The target is a fimbrial protein from Stenotrophomonas.

Target sequence: MHPIRHGLCAALVFAAASLVSPAQAQSVTFNLTGEVLPGVCQFTVNNVDLGSYVATQFTGAFNGAWVNVPVQVTRCDPLITKIALRVSGLADASKTTYFRGLTGVGVELQQGIAPNTPIVPAGTTLSYTTAAGTYMLRARMAQTAATVAAGKFSAPVTITLSYN

Starting minibinder: NEQARQAFREFFEDFRDSLRQMQAEFRSVARHASMLEAMGHPELAEEILRDFREKLRRFFRAMFEEFRRLLRAALAA

In silico complex, binder last:
Amino acid sequence: MHPIRHGLCAALVFAAASLVSPAQAQSVTFNLTGEVLPGVCQFTVNNVDLGSYVATQFTGAFNGAWVNVPVQVTRCDPLITKIALRVSGLADASKTTYFRGLTGVGVELQQGIAPNTPIVPAGTTLSYTTAAGTYMLRARMAQTAATVAAGKFSAPVTITLSYN
Amino acid sequence: NEQARQAFREFFEDFRDSLRQMQAEFRSVARHASMLEAMGHPELAEEILRDFREKLRRFFRAMFEEFRRLLRAALAA
């Protein structure tokens, strides 16, 4: 009975001191820290038709017309101030700086706005300082060998978006 | 000659289309900079505007170099 009653009296004294004191001796301060990472952007690239050409046009060094390839980046977190696009794919067997199409036909890919930097299948990083926008690439068929195969083709291109 | 005239027409069409794209990009960068300023990040706003100006300088330099190339080719023909 005695030890418990003395403990209760000490507890009441501490409670009263807490009510009187503006708390320098009895306060605990700790920091809550956090980070809100920039959100991802909405990233859209549609399939692009490079056009059709007759086999007789492939005389050894033929190139098709340039076709725009719009890369749309939208709804980014405002704190995203830099964008990097890494572009890669399968290389043409004869010309490894061109993307693979058909036998003897590759795809030349470049930045669509001057200067028209080449984009190669091994990988090319395009760096932009604008978070949201339309980033124009351009592509064309290009002859890569003396003999070409007839037919339709699809040249898969992988674009990976990264942020700072 | 006709080949030179066609090359210059194609050049000016590409230049006009590229300017429209640069104009649209500037509007996006300007809105982004205004938003960054409103959020208390004026240094990021200055950075993206500076980087767009450098992109624009590179574009005009490249287009000027291409124009001069076409002019030299036309005069040599």

All structures and binding outcomes here come from computation, and none has been measured.

The first mutant is L36K/L44P/D51L/A62K. In the starting binder, which is the initial reference, L36 rests on target L79, while the second helix sets L44 on T81, D51 on T129, and A62 on A114 and P115. If tested, this mutant is expected to come out far behind the reference. No reliable pose emerges. Proline may disrupt the helix, and lysine suits nonpolar contacts poorly, but the effects cannot be separated.

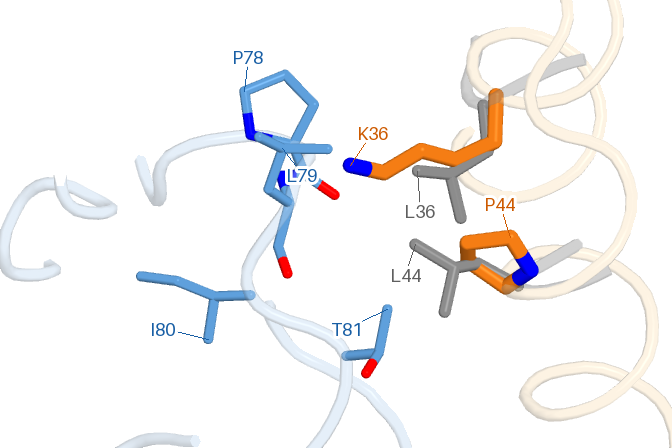
L36K and L44P on the reference's pose near target P78 to T81, with old side chains gray, new ones orange and target residues blue. These views use one predicted model apiece and draw its polar contacts as dashes; the text goes by what most predictions agree on, which may be fewer bonds.

H41L changes the binder's connecting loop, where histidine lies against target L79. It can be called a heavy loser for predicted binding. The model cannot place this mutant with confidence. Leucine looks like a natural partner for L79, so the histidine may matter for the loop's own shape.

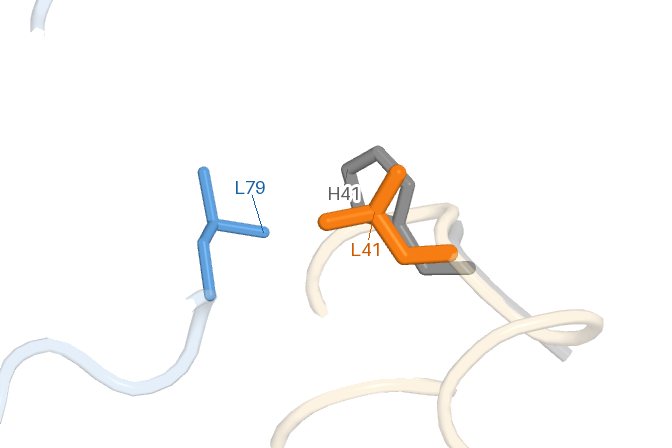
H41L on the reference's pose beside target L79.

Q21N/H32Q/F59H alters both helices. Binder Q21 touches target I113 and M136, H32 sits against P78 and T81 and hydrogen-bonds to the P78 backbone, and F59 covers I113 and A114. Applied to this binder, the set is predicted to be severely detrimental. Its placement is uncertain, and any of the replacements could be responsible.

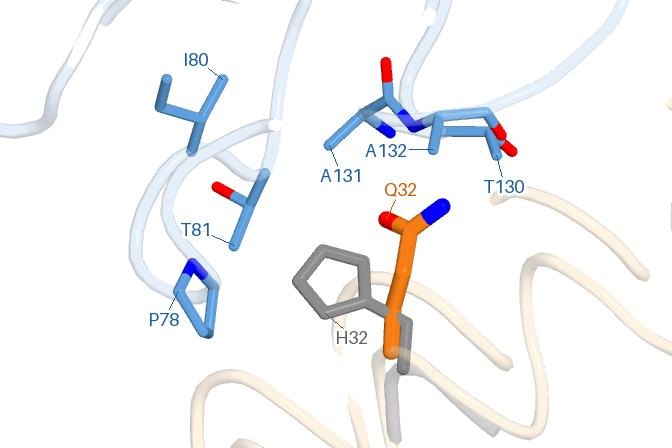
H32Q on the reference's pose among target P78, T81 and T130.

Q21L/V29F/L36T replaces first-helix residues that meet target I113 and M136, T130, and L79, respectively. In the prediction, it appears to compromise binding. L21 and F29 keep the old partners, T36 shifts to target P78, and binder H32 gains hydrogen bonds to T130 and the I80 backbone and a contact with A131. These contacts do not explain the decline.

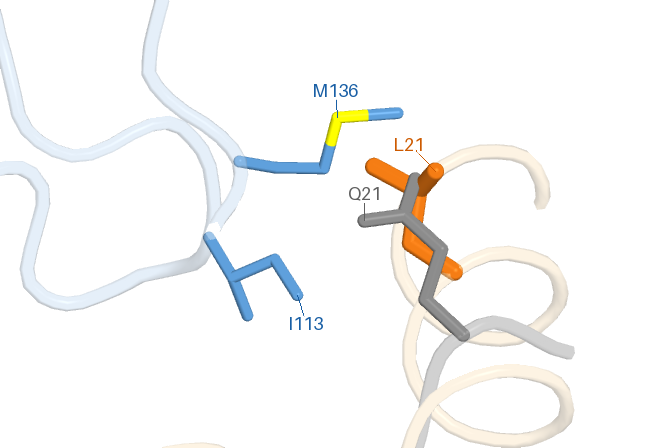
Q21L beside target I113 and M136.

H32Q alone tests the histidine lying against target P78 and T81. If it is introduced, the predicted verdict is severe impairment. No dependable pose remains. Glutamine can still hydrogen-bond, so the ring's shape and bonding geometry probably matter. This replacement could by itself account for the Q21N/H32Q/F59H result.

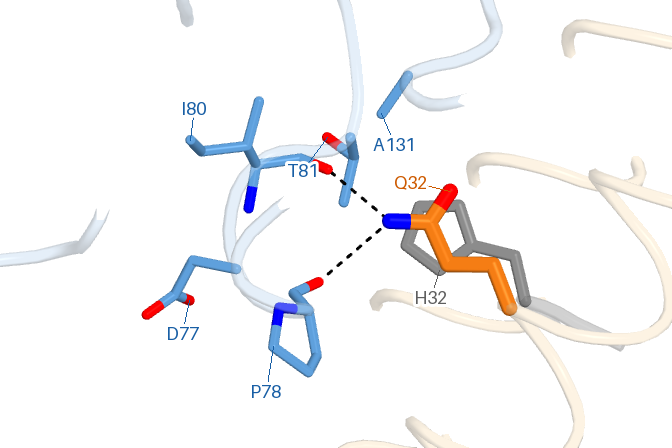
H32Q near target P78, I80 and T81.

D17Q/Q21N/A24I lies along the first helix, where Q21 touches target I113 and M136 and neither D17 nor A24 has a lasting partner. If tested, it is expected to come out ahead of the reference. N21 keeps the old contacts and hydrogen-bonds to target N68 and the G112 backbone. I24 reaches T134, and Q17 grazes W66, N68 and R138. Binder D14 gains a salt bridge to target R138, S18 bonds to the A114 backbone, and M22 meets I113, although L44 and F59 loosen their contacts. The new polar network plausibly helps, though no replacement is isolated. This mutant becomes the reference.

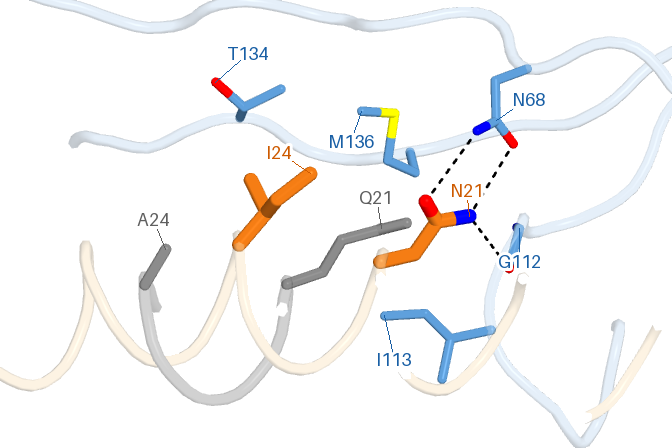
Q21N and A24I with target N68, G112, I113, T134 and M136.

Next is H32N/L44I/R58I. Binder H32 touches target P78 and T81 and bonds to T130 and the P78 backbone, while L44 only brushes L79 and T81, and R58 brushes P115. The mutant rates as a heavy loser for predicted binding. It has no trustworthy pose. Given H32Q, losing the histidine ring is the likeliest cause.

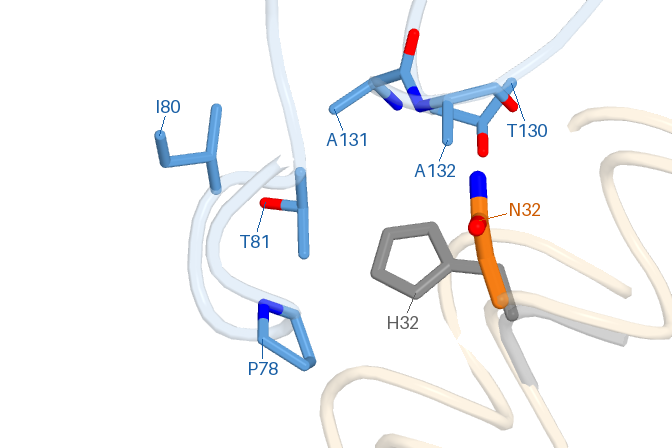
H32N on the reference's pose among target P78, T81 and T130.

N21F/R27E/M39R replaces the asparagine bonded to target N68 and G112, an arginine with no steady partner, and a methionine lying on P78 and L79. Applied to this binder, it is predicted to be detrimental. F21 still touches target I113 and M136, but its ring cannot make the hydrogen bonds. Binder D14, S18 and I24 also lose their partners, and R39 keeps only P78. The loss of the polar network is a likely contributor.

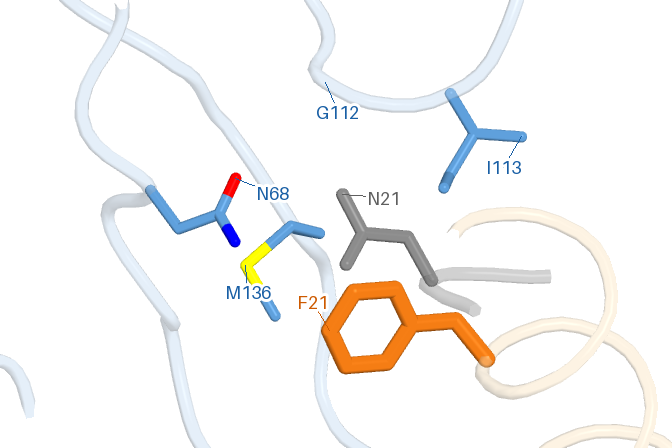
N21F facing target N68, G112, I113 and M136.

V29A trims a first-helix side chain that presses on target T130. In the prediction, it appears to boost binding. Alanine hardly reaches T130, but binder E25 and S28 gain hydrogen bonds to the backbone of target M136 and T134, and I24 gains contact with M136. Less bulk probably lets the helix settle against this strand, which also fits the poorer result of the mutant containing V29F. V29A joins the reference.

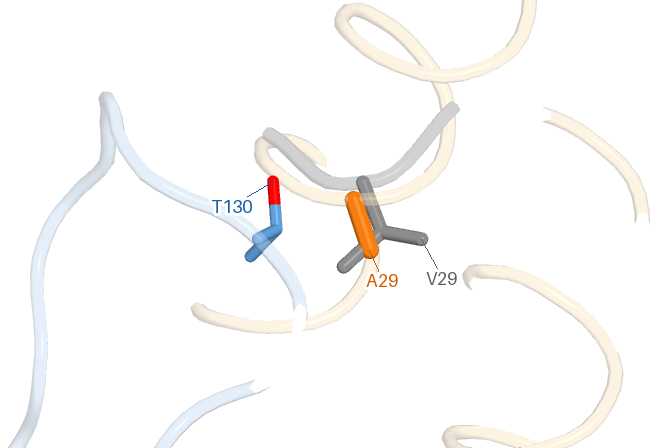
V29A beside target T130.

In E25D/M39A/E47I/F59Y, the original binder E25 touches target I113 and Y135 and bonds to the M136 backbone. M39 covers P78 and L79, E47 forms a salt bridge with K82, and F59 rests on A114. If the set is introduced, the predicted verdict is severe impairment. The model finds no convincing pose. Shorter side chains and the removal of the charge pair could each contribute.

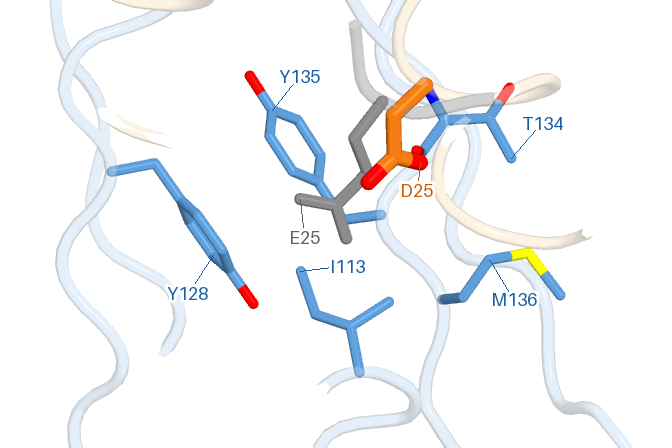
E25D near target I113, Y135 and M136.

S18G/E25H/F59W/M63V changes E25 along with the binder's contacts at target A114, where S18 bonds to the backbone and F59 and M63 lie against the residue. If tested, it is expected to come out far behind the reference. Its position is unresolved. Glycine removes a hydroxyl and tends to weaken helices, and tryptophan may crowd the loop, but neither is tested alone.

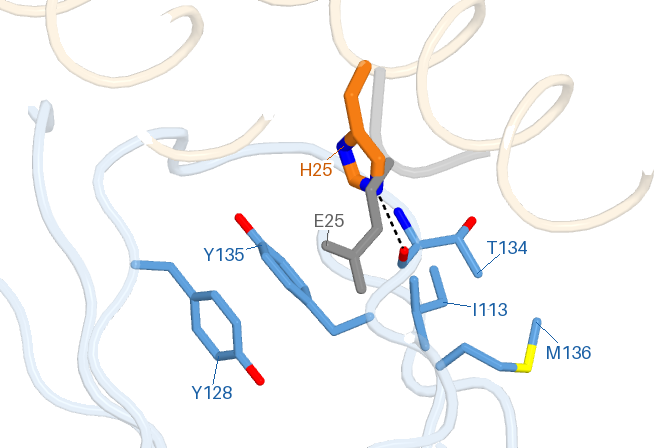
E25H near target I113, Y135 and M136.

M22L/E25Y/M35A/R68L replaces M22 on target I113, E25 on I113, Y135 and M136, M35 on P78, and binder R68, which has no regular contact. It can be called a winner for predicted binding. Y25 lies against target Y128, T130 and Y135, L22 stays on I113, and A35 and L68 make no lasting contact. Binder I24 leaves M136, I48 leaves T81, and S28 loses its bond to T134. Aromatic packing may outweigh these losses, though the credit belongs to the set. All four replacements enter the reference.

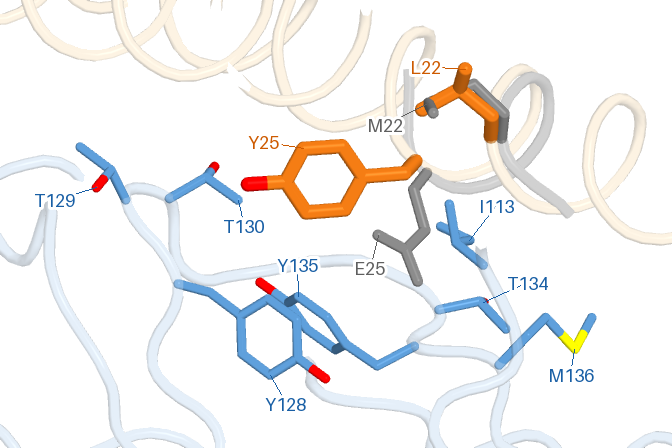
E25Y and M22L with target I113, Y128, T130 and Y135.

L44Y/I48R/F59L alters second-helix residues resting on target T81, T129 and A114, respectively. Applied to this binder, it is predicted to be detrimental. Y44 stays on T81, R48 bonds to the backbone of T81 and T129, and binder Q17 bonds to R138. However, L59 only skims target I113 to P115, and binder Y25, H32 and H41 lose contact with Y128, T81 and L79, respectively. The added hydrogen bonds apparently do not repay the lost packing.

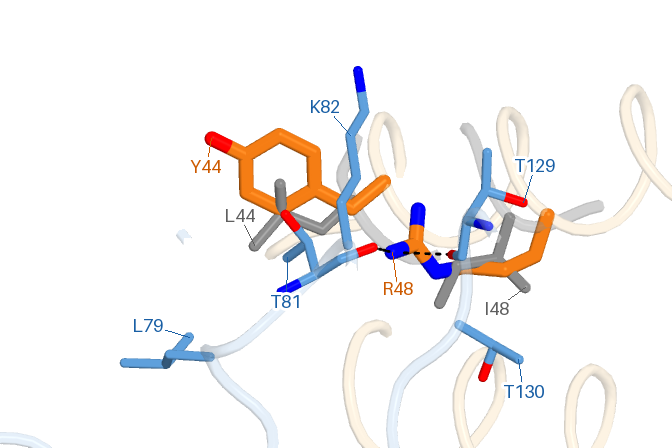
I48R and L44Y near target L79, T81 and T129.

Y25D replaces only the ring lying against target Y128, T130 and Y135. In the prediction, it appears to compromise binding severely. D25 merely grazes target I113 and T134. Binder H32 trades its bond to T130 for one to the I80 backbone, and R58 leaves P115. Aspartate is probably too short and polar to fill this aromatic site.

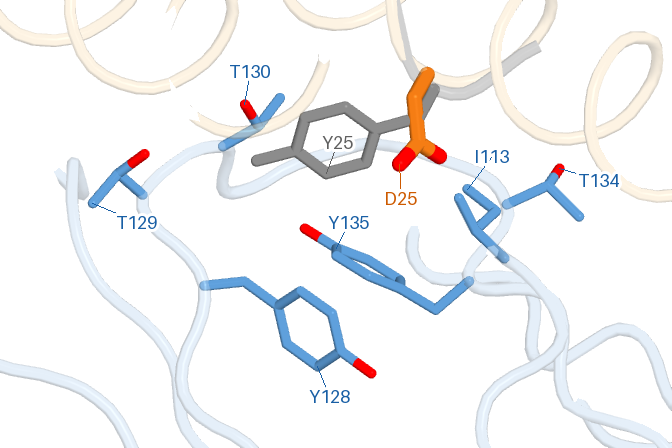
Y25D among target I113, Y128, T130, T134 and Y135.

N21M/L44I/R58F replaces the asparagine bonded to target N68 and G112, the leucine on T81 and the arginine on P115. If it is introduced, the predicted verdict is severe impairment. All three positions keep their packing partners, but the hydrogen bonds at 21 disappear. Binder Y25 moves from target Y128 and T130 toward I113 and M136, and I24 leaves T134. As with N21F, the result suggests that nonpolar bulk is a poor substitute for asparagine.

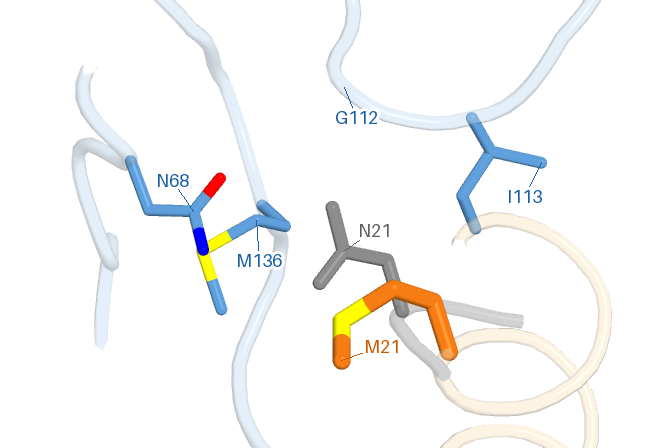
N21M facing target N68, G112, I113 and M136.

In D14M/S18Y/H41M/I48S, the original D14 pairs with target R138, S18 bonds to the A114 backbone, H41 touches L79, and I48 touches T129. If tested, the mutant is expected to come out far behind the reference. No pose is credible. The lost salt bridge and a bulky ring at 18 are plausible causes, and H41L suggests that replacing the loop histidine could be enough.

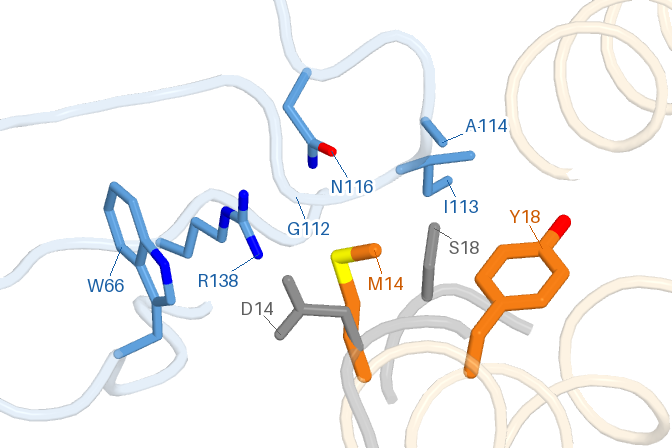
S18Y and D14M on the reference's pose near target A114 and R138.

A62V enlarges a second-helix residue touching target P115. It can be called neutral for predicted binding. Valine keeps the same contact and gains no other, so there seems to be room here but little reward for filling it. The reference keeps alanine.

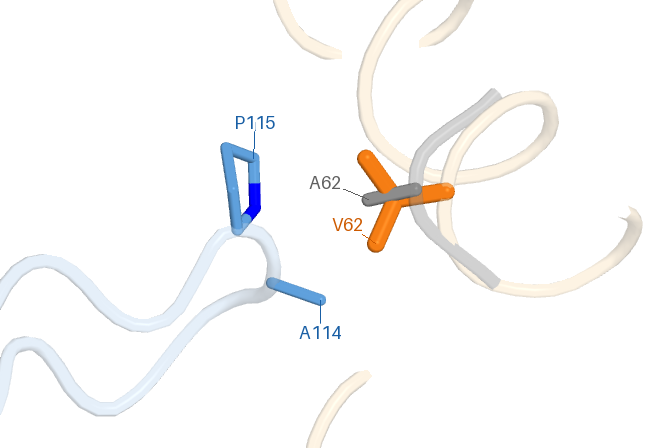
A62V beside target A114 and P115.

Y25E/M39R/L44K/R58E puts glutamate in place of the ring on target Y128, T130 and Y135, and changes M39 on P78 and L79, L44 on T81, and R58 on P115. Applied to this binder, it is predicted to be detrimental. E25 recovers its earlier contacts with target I113, Y135 and M136. K44 stays on T81, but R39 loses L79 and E58 scarcely reaches P115. Binder H32 and D51 also lose their bonds to T130 and T129. Reduced packing probably contributes, with glutamate's extra reach perhaps making it a better fit than aspartate at 25.

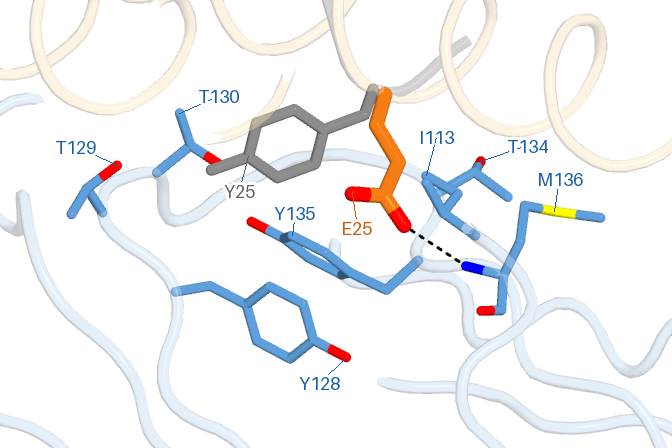
Y25E among target I113, Y128, T130, Y135 and M136.

The best design overall carries D17Q/Q21N/M22L/A24I/E25Y/V29A/M35A/R68L. It has a confidently modelled interface and is predicted to bind far better than the starting binder.

Final sequence: NEQARQAFREFFEDFRQSLRNLQIYFRSAARHASALEAMGHPELAEEILRDFREKLRRFFRAMFEEFLRLLRAALAA

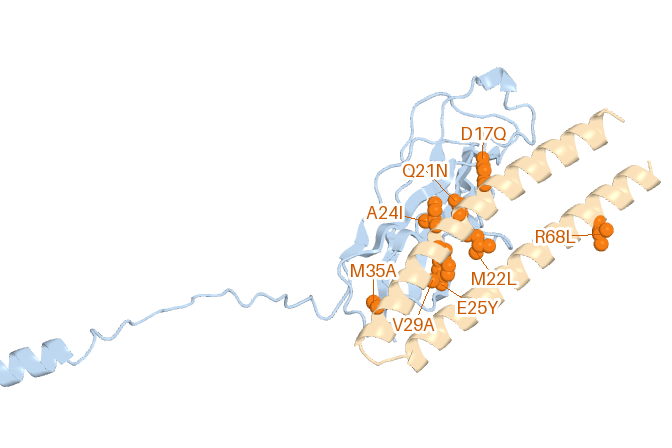
The final complex, with the target pale blue, the binder pale orange and side chains that differ from the start as orange spheres.

Against this target, the predictions favor a closely seated first helix that combines polar anchors with packing. Single replacements give the firmest evidence. They support histidine at binder 32 against target P78, T81 and T130, histidine at 41 beside L79, and tyrosine at 25 against Y128, T130 and Y135. They also favor a small residue at 29, and accept alanine or valine at 62.

Combined mutants give weaker support for asparagine at binder 21, bonded to target N68 and the G112 backbone, with D14 paired to R138 and S18 bonded to the A114 backbone. The best model also places nonpolar side chains at binder 22 on target I113, 24 on T134, 39 on P78 and L79, 44 on T81, 48 on T129, and 59 and 63 on A114. Binder E47 pairs with target K82, and D51 bonds to T129.

The predictions argue against replacing either interface histidine, putting aspartate at 25, or adding bulk at 29. Less firmly, they disfavor nonpolar side chains at 21 and new charged residues at positions that pack against the target's loops.